# Nanobody design against a Nocardioides DUF2314 protein

The starting design was a 122-residue nanobody (VHH) directed at a DUF2314 domain-containing protein from Nocardioides, possibly a single domain of it.

Target: MHPSGHNWEGENLKSVVCDHRQVPSNEHGSRDVDFVLGDGEALNREHPRTFEIPSREERERLKPGDLVKLLFEILRPEPEGPFAERMWVEVTEIVGDGYVGSLDNDPQVIRSVRPGGRIEFLPHHVIAIWDDGV

Starting design: QVQLVESGGGSVQPGESLRLSCQASGRSISLFGMAWYRQAPGKQRELVARISYNGITAYGDSAWGRFTISRDNTRNTVYLQMTSLNVEDTAVYYCNGQDISGLLDDKFQSYWGRGTQVTVSS

The two are predicted to dock like this:
């Protein structure tokens, strides 16, 4: 359990989209977040045929209950480990131009969030939308 | 089919600076996550710095505040600027890359360079 790894806003860590983010650590257990969300629009723009994502309109009209996949980029990957995890998040709230959701996966490497944990994200972070009808 | 070749290593005195380069060939690294790791004799390989495809950086504890990772996608190159070097920084430094665009099926390829020696001694 991370007794001081949470940010000042609670037990669940927030997702952060921030250029030049650095994670300082001179004290163990004081890290806030061990991931950032990947920019799915940027990945699609560079690889439109092999990294396909839902349309912007679909990503901008999500509702509570929708299930989306996000790319969780690992800030300090192990030498033999992955740089990212693709995990499902259930939308719980629409906030401004973005969303709040609940993590629907059990992470393999990331430790700053748990299943049910609160994830803030924007439409450009969404790399898939669950479509159980199709 | 990605090759990574490190350069810029060498011997320096404590307090000096050194810039490592990692030249990629075979494919563009513009959508790769890139990192520098190092391994000192008798120790496990450790993260020095990583940089995402869109420029988000993170540093290992030993490098924080002294080293800077950067990338130049037009030159297919990643750099590590090292300042205030001390003897504990002596190690082989390895460039690593992972193709983030290939993660849709939960598989990805990780590529390693052969390493470049950095020696800090008085």
């Amino acid at each position: 359990m991370h007794p001081s790894g949470h940010n000042w806003e609670g037990e669940n860590l927030k997702s952060v989209v921030c250029d030049h983010r650095q994670v300082p650590s001179n004290e163990h257990g004081s890290r806030d977040v061990d991931f950032v969300l990947g920019d799915g629009e940027a990945l699609n723009r560079e690889h439109p045929r092999t990294f396909e994502i839902p349309s912007r309109e679909e990503r901008e009209r999500l509702k509570p209950g929708d299930l989306v996949k996000l790319l969780f980029e690992i800030l300090r990957p192990e030498p033999e480990g992955p740089f990212a995890e693709r995990m499902w998040v259930e939308v719980t709230e629409i906030v401004g131009d973005g969303y709040v959701g609940s993590l629907d996966n059990d992470p393999q490497v990331i430790r700053s969030v748990r299943p049910g944990g609160r994830i803030e994200f924007l439409p450009h972070h969404v790399i898939a939308i669950w479509d159980d009808g199709v | 089919q990605v090759q990574l070749v490190e350069s810029g290593g060498g011997s320096v005195q404590p307090g000096e600076s050194l810039r490592l380069s990692c030249q990629a060939s075979g494919r563009s690294i513009s959508l790769f996550g890139m990192a520098w790791y190092r391994q000192a004799p008798g120790k496990q390989r450790e993260l020095v710095a990583r940089i995402s495809y869109n420029g988000i950086t993170a540093y290992g504890d030993s490098a924080w505040g002294r080293f800077t990772i950067s990338r130049d996608n037009t030159r297919n190159t990643v750099y590590l600027q090292m300042t205030s070097l001390n003897v504990e920084d002596t190690a082989v430094y390895y460039c690593n890359g992972q193709d983030i665009s290939g993660l849709l099926d939960d598989k990805f390829q990780s590529y390693w360079g052969r390493g470049t020696q950095v020696t800090v001694s008085s």

Numbering is sequential along each chain and follows no antibody scheme. All structures and binding outcomes here came from computational prediction, not measurement.

The binder's framework residues Y37, R45, L47 and W112 lay against the target loop around R76 and P79. In CDR2, R50 formed a salt bridge with target E73, while CDR1 met target E46 and H47. CDR3 stretched across target L43, H47, F51, P82, F83 and R86.

At each step a script made one or two changes to the template, meaning the best design so far, and the result was compared with that template.

## Y53S

Binder Y53, in CDR2, hydrogen-bonded to the backbone of target D39 and rested on L43. Per the run, Y53S appeared to boost predicted binding, and it became the template.

The pose shifted, and S53 hydrogen-bonded to target E73 through both side chain and backbone. Binder S30, L31 and A35 gained contacts with target H47, F51 and F83, respectively. The smaller residue probably let CDR2 settle closer to the acidic E73.

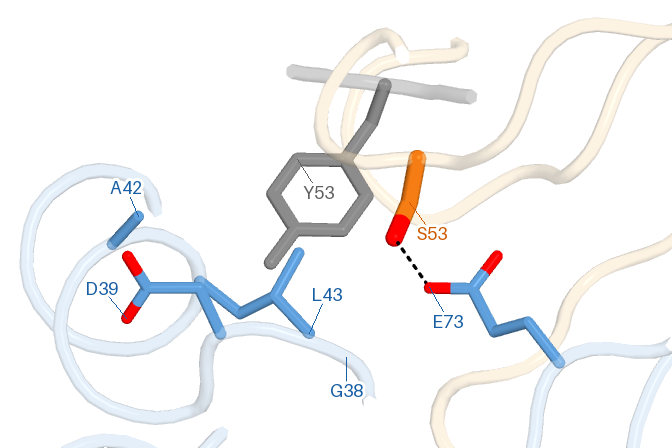
Y53S near target D39, L43 and E73, with the old side chain gray, the new one orange and target residues blue. Dashes in these pictures mark polar contacts in a single prediction; only those that persist from model to model count as bonds in the text.

## N54V

Next in CDR2, N54 lay against target D39 and hydrogen-bonded to its backbone. Modeling suggested that, with N54V, the binder lost affinity, so the template stayed.

Valine touched target G38 and D39, but its side chain cannot hydrogen-bond. Losing that polar anchor may explain the shifted pose, in which binder L31 left target F51.

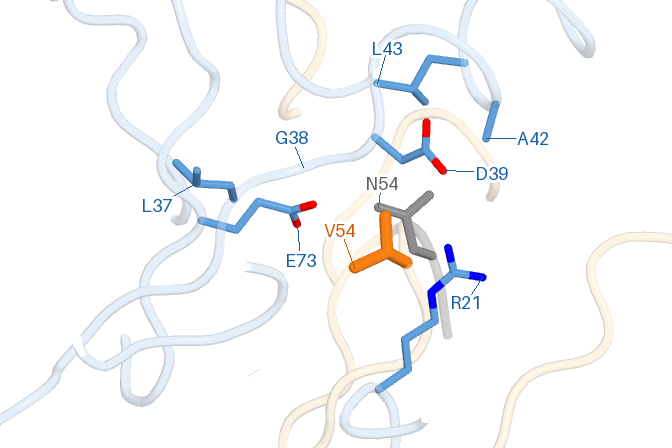
N54V beside target G38, D39 and E73.

## N54R and A58P

This step replaced N54, the partner of target D39, together with A58, a CDR2 residue resting on target L75. Following N54R and A58P, the modeled complex showed severely impaired binding, and both were dropped.

No reliable pose emerged, so there were no contacts to interpret. Arginine might have crowded the site, or proline might have distorted the binder's strand.

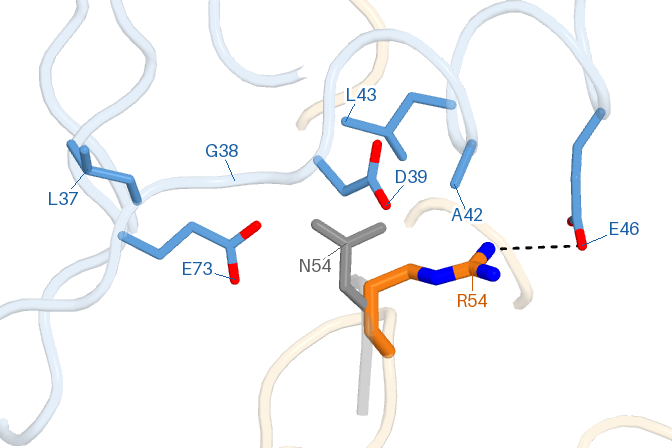
N54R near target D39, E46 and E73.

## I56A and I100Y

I56 in CDR2 touched target V36, and I100 in CDR3 now lay on target L71, F83 and A84. For I56A with I100Y, the computed call was much better, and the pair entered the template.

A56 still reached V36. Y100 kept the isoleucine's contacts and added a hydrogen bond to target E73 and a backbone one to R86. In the shifted pose, binder Y37 and R50 also closed onto target F83. Tyrosine plausibly suited a hydrophobic patch with an acidic edge, although neither change was tested alone.

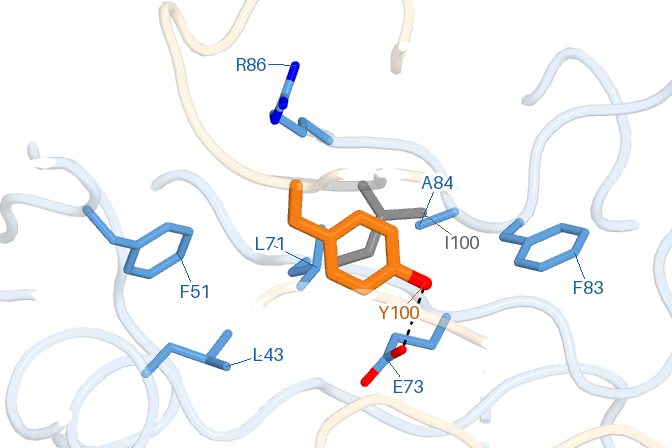
I100Y among target L71, E73, F83, A84 and R86.

## L104M and F108I

In CDR3, L104 touched target K69 and made a backbone hydrogen bond to R86, while F108 covered target A84 and R86. When L104M and F108I were made, predicted binding went down sharply, and neither was kept.

M104 only grazed R86, and I108 only grazed A84. The pose moved, costing binder N54 its bond to target D39. Both replacements were hydrophobic, so side-chain shape probably mattered here.

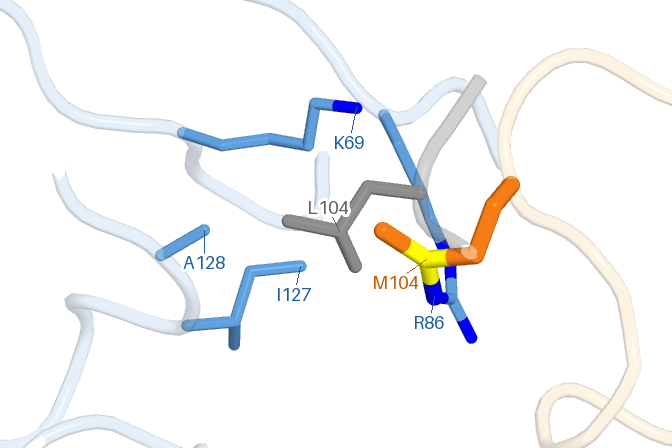
L104M near target K69, R86 and I127.

## R50K

Binder R50 formed the salt bridge with target E73, bonded to the backbones of I74 and F83, and lay against P77 and F83. Per the run, R50K appeared neutral for predicted binding, and the template retained arginine.

Lysine lost the salt bridge and the F83 bond, but kept the I74 bond and lay along target L75, P77 and F83. Binder Y100 picked up a bond to the F83 backbone, perhaps compensating. The salt bridge thus seemed dispensable in this setting.

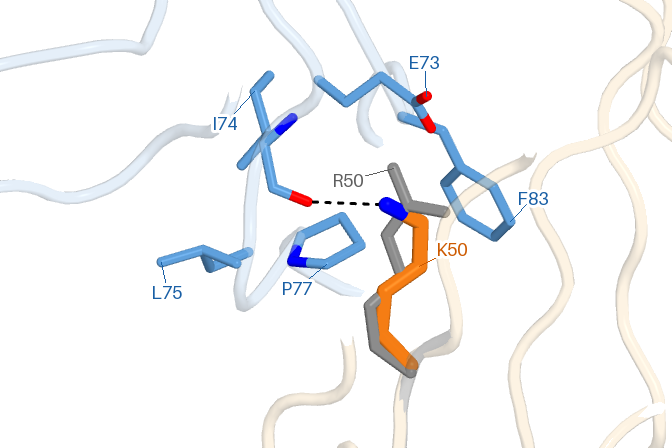
R50K by target E73, I74, P77 and F83, with the old binder laid onto the new pose.

## A56S and G97N

A56 touched target V36, and G97 in CDR3 just brushed target F83. Modeling suggested that, after A56S and G97N, the binder lost much of its affinity. The pair was discarded.

S56 hardly reached V36, and N97 had no stable partner. CDR1 moved: binder S30 lost its bond to target H47, and L31 slid from target H47 and F51 to A42 and E46. That displacement may have cost more than any local contact.

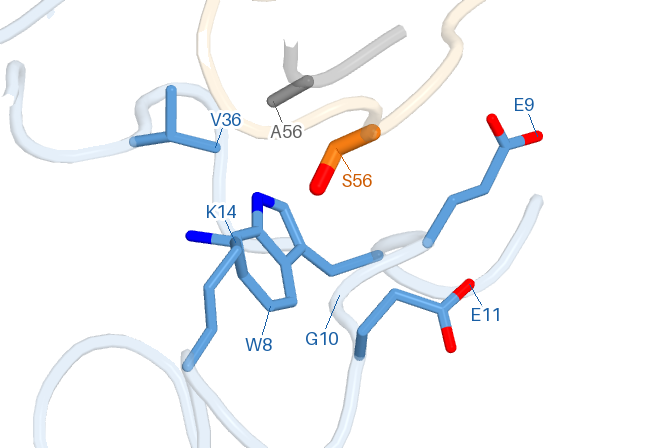
A56S near target E11, K14 and V36.

## A56L and L104G

This step again changed A56, on target V36, along with L104, which met target K69 and R86. Following A56L and L104G, the complex showed greatly impaired binding in the model, leaving the template as it was.

L56 still met V36, but G104 made only glancing contact with K69 and R86. Binder R50 let go of target F83, and S53 lost its backbone bond to target E73. Extra bulk in CDR2 or a looser CDR3 could each have been responsible.

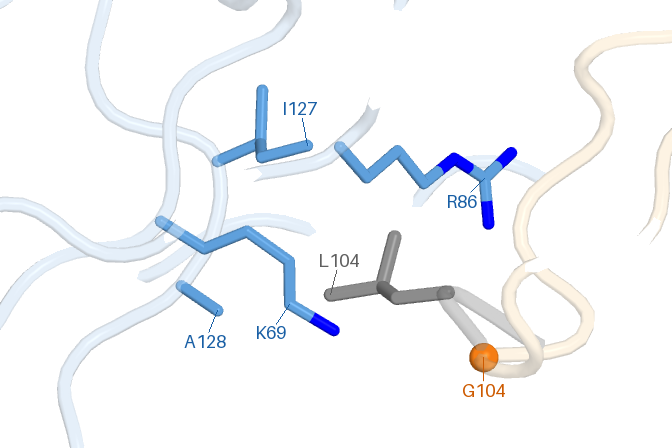
L104G near target K69, R86 and I127.

## G97W

Here G97, with its faint contact to target F83, was changed alone. The computed call on G97W was much worse, and glycine stayed.

Despite its size, tryptophan only skimmed F83. Binder S30 and L31 left target H47, and L31 left F51, as in the design carrying G97N. A side chain here probably disturbed how the binder's own loops fitted together.

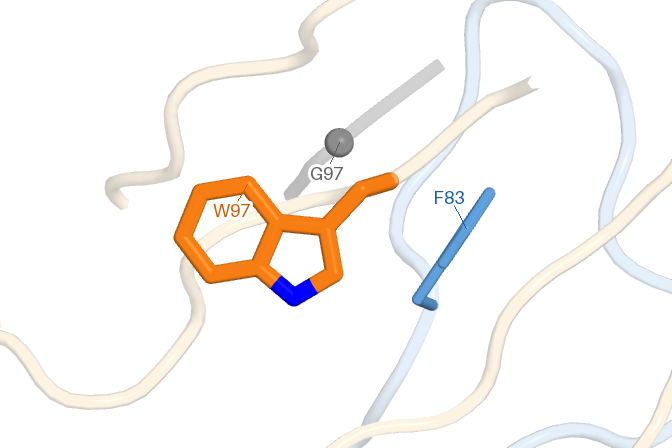
G97W beside target F83.

## G102M

G102 in CDR3 made only marginal contact with target T50. When G102M was made, expected binding went up, and this design became the template.

M102 lay against target F51 and I127 and formed a backbone-to-backbone hydrogen bond with T50. As the pose adjusted, binder L103 reached target T50 and F108 reached target L71. The flexible, nonpolar side chain likely filled a hydrophobic space that glycine had left empty.

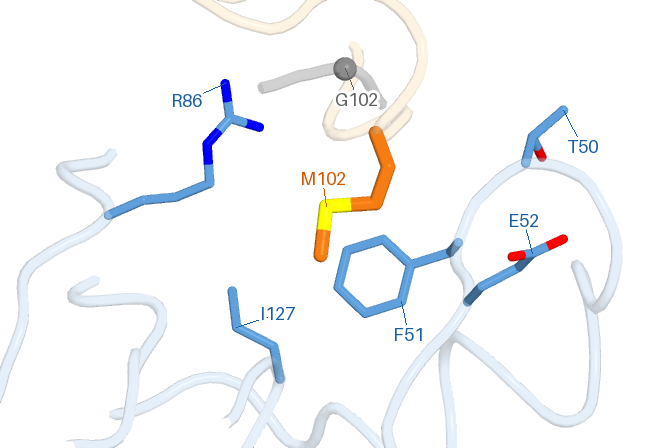
G102M among target T50, F51 and I127.

## S28R

S28 in CDR1 lay just within reach of target H47. Per the run, S28R appeared to compromise predicted binding severely, and it was not carried forward.

Arginine made fuller contact with H47, but binder M102 lost its hold on target T50 and F51, and R50 no longer lay against target F83. The gain at the rim apparently came at the expense of more useful contacts, though how it disrupted them was unclear.

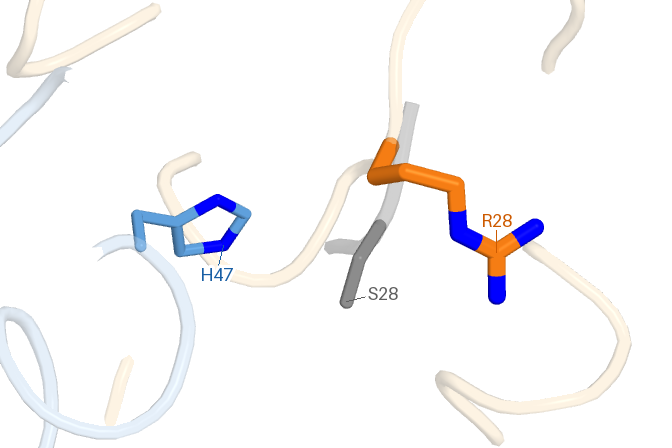
S28R beside target H47.

## Y100T and S101R

Binder Y100 covered target L71, E73, F83 and A84 and hydrogen-bonded to E73, while S101 bonded to the backbone of target T50. Modeling suggested that, with Y100T and S101R, the binder lost a great deal of affinity. Both were rejected.

T100 made only a backbone bond to target R86. R101 bonded to T50 and touched target F51, but binder Y37 and R50 came away from F83. Removing the ring was the likelier cause, though arginine may have contributed.

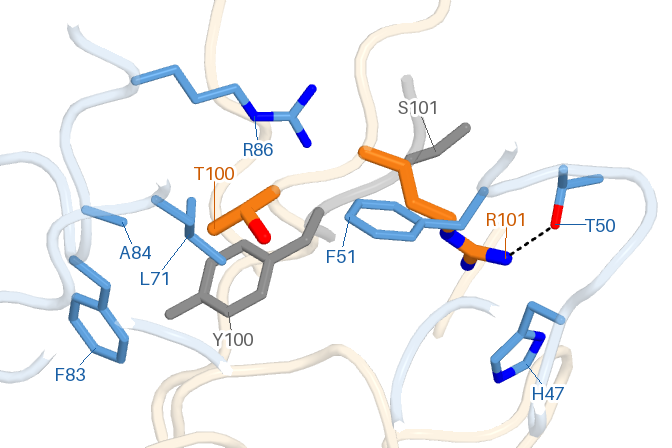
Y100T and S101R near target T50, F51, L71 and F83.

## N54H and L103Q

N54 held the backbone of target D39, and L103 in CDR3 rested on target T50. Following N54H and L103Q, the modeled complex showed far weaker binding, so the template stood.

H54 touched target G38 and bonded to E73 instead of D39, while Q103 left T50 and only brushed target R86. Binder S52 and A56 lost contact with target E73 and V36, respectively. The new bond apparently could not offset the combined losses.

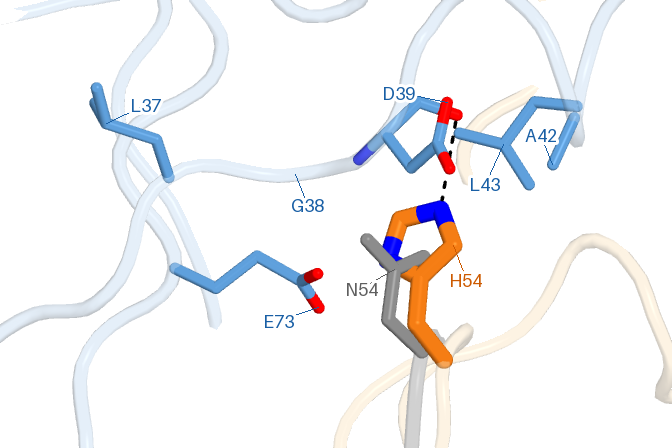
N54H near target G38, D39 and E73.

## D105K

D105 in CDR3 hydrogen-bonded to target R86 through its own backbone. For D105K, the computed call was no real difference, and aspartate remained.

Lysine made no lasting contact with the target. Tolerance of a charge reversal suggested that this position contributed little, despite the nearby target arginine.

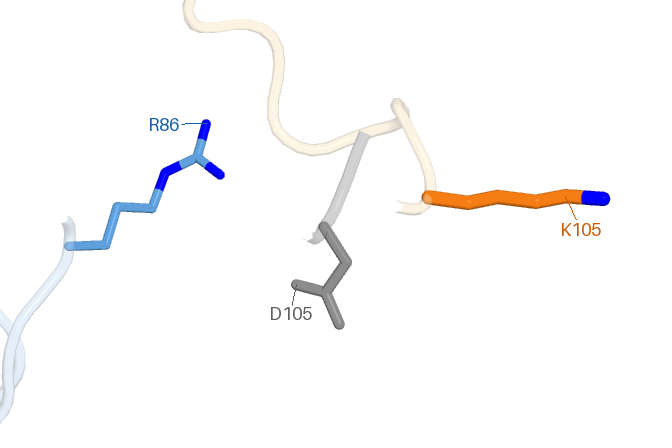
D105K beside target R86.

## R27T

R27 in CDR1 only grazed target T50. When R27T was made, predicted binding more or less stayed put, as did the template.

Threonine had no consistent target partner, and the other contacts held. The position was probably too peripheral for the lost length and charge to matter.

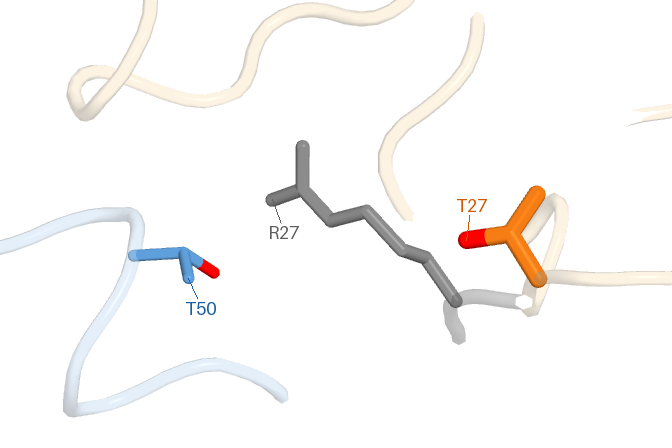
R27T near target T50.

## G97V

G97 still lay at the edge of target F83. Per the run, G97V appeared to compromise predicted binding heavily and was set aside.

Valine found no stable contact, and CDR1 again slipped from target H47 and F51 toward A42 and E46. Polar, aromatic and branched replacements had all come with this movement, suggesting a need for glycine's small size or backbone freedom.

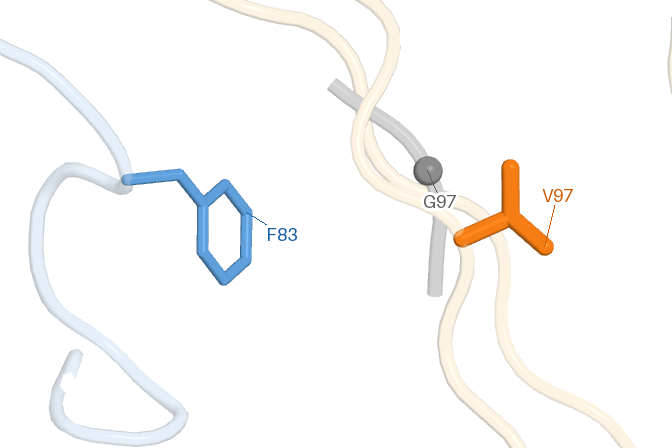
G97V beside target F83.

## N54Y and N96V

N54 was bonded to the backbone of target D39, and N96 in CDR3 lay on target F83. Modeling suggested that, after N54Y and N96V, the binder lost much of its affinity, and neither was adopted.

Y54 bonded to the backbone of target L37 instead and spread over G38, D39 and E73. V96 still touched F83, but binder R50 lost its contacts there as the pose moved. Giving up the D39 bond may again have mattered, although N96V could share responsibility.

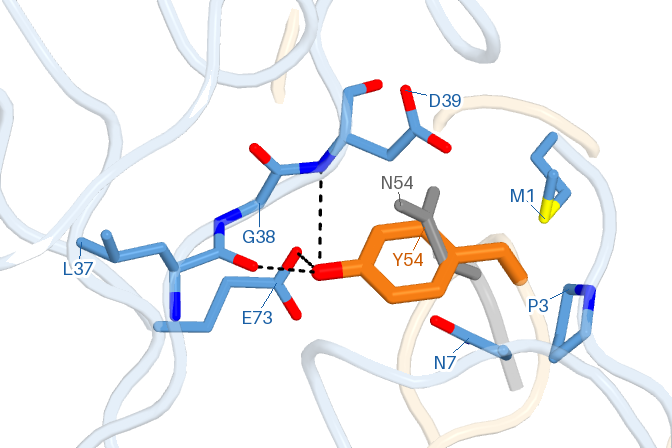
N54Y near target L37, G38, D39 and E73, with the old binder laid onto the new pose.

## Final design and target preferences

The best design overall carried Y53S, I56A, I100Y and G102M. It was predicted to bind far better than the start, with a confidently modeled interface.

Final design: QVQLVESGGGSVQPGESLRLSCQASGRSISLFGMAWYRQAPGKQRELVARISSNGATAYGDSAWGRFTISRDNTRNTVYLQMTSLNVEDTAVYYCNGQDYSMLLDDKFQSYWGRGTQVTVSS

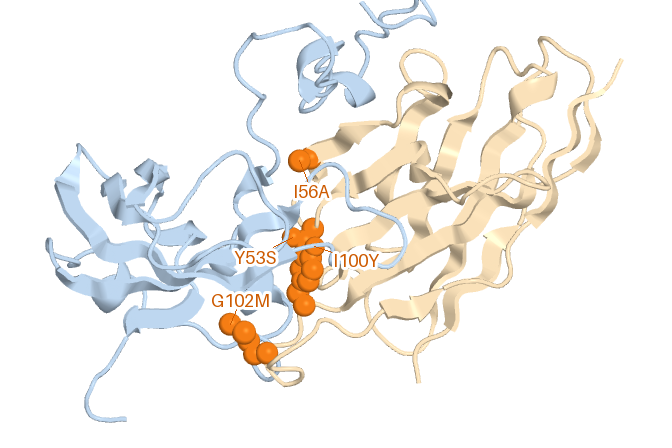
The final complex, with the target pale blue, the binder pale orange and side chains that differ from the start as orange spheres.

The predictions favored an interface centered on target E73 and F83. At binder position 100 they favored tyrosine, with its ring over target L71, F83 and A84 and a hydrogen bond to E73, though that evidence came from paired changes. They also favored a small polar serine at 53 for target E73, asparagine at 54 for the target D39 backbone, and a nonpolar methionine at 102 for target F51 and I127. A long basic side chain, arginine or lysine, served at 50.

Glycine at 97 seemed necessary to keep binder S30 and L31 seated at target H47 and F51. Binder Y37, R45 and Q98 held the target loop from P77 to F83 but were never varied. Positions 27 and 105 each tolerated the one change tried.

The predictions argued against a side chain at 97, arginine at 28 and replacing N54. Less certainly, because those changes came in pairs, they favored keeping A56, L103, L104 and F108. A new local contact did not pay off in the models when the binder lost its grip on target F51 or F83.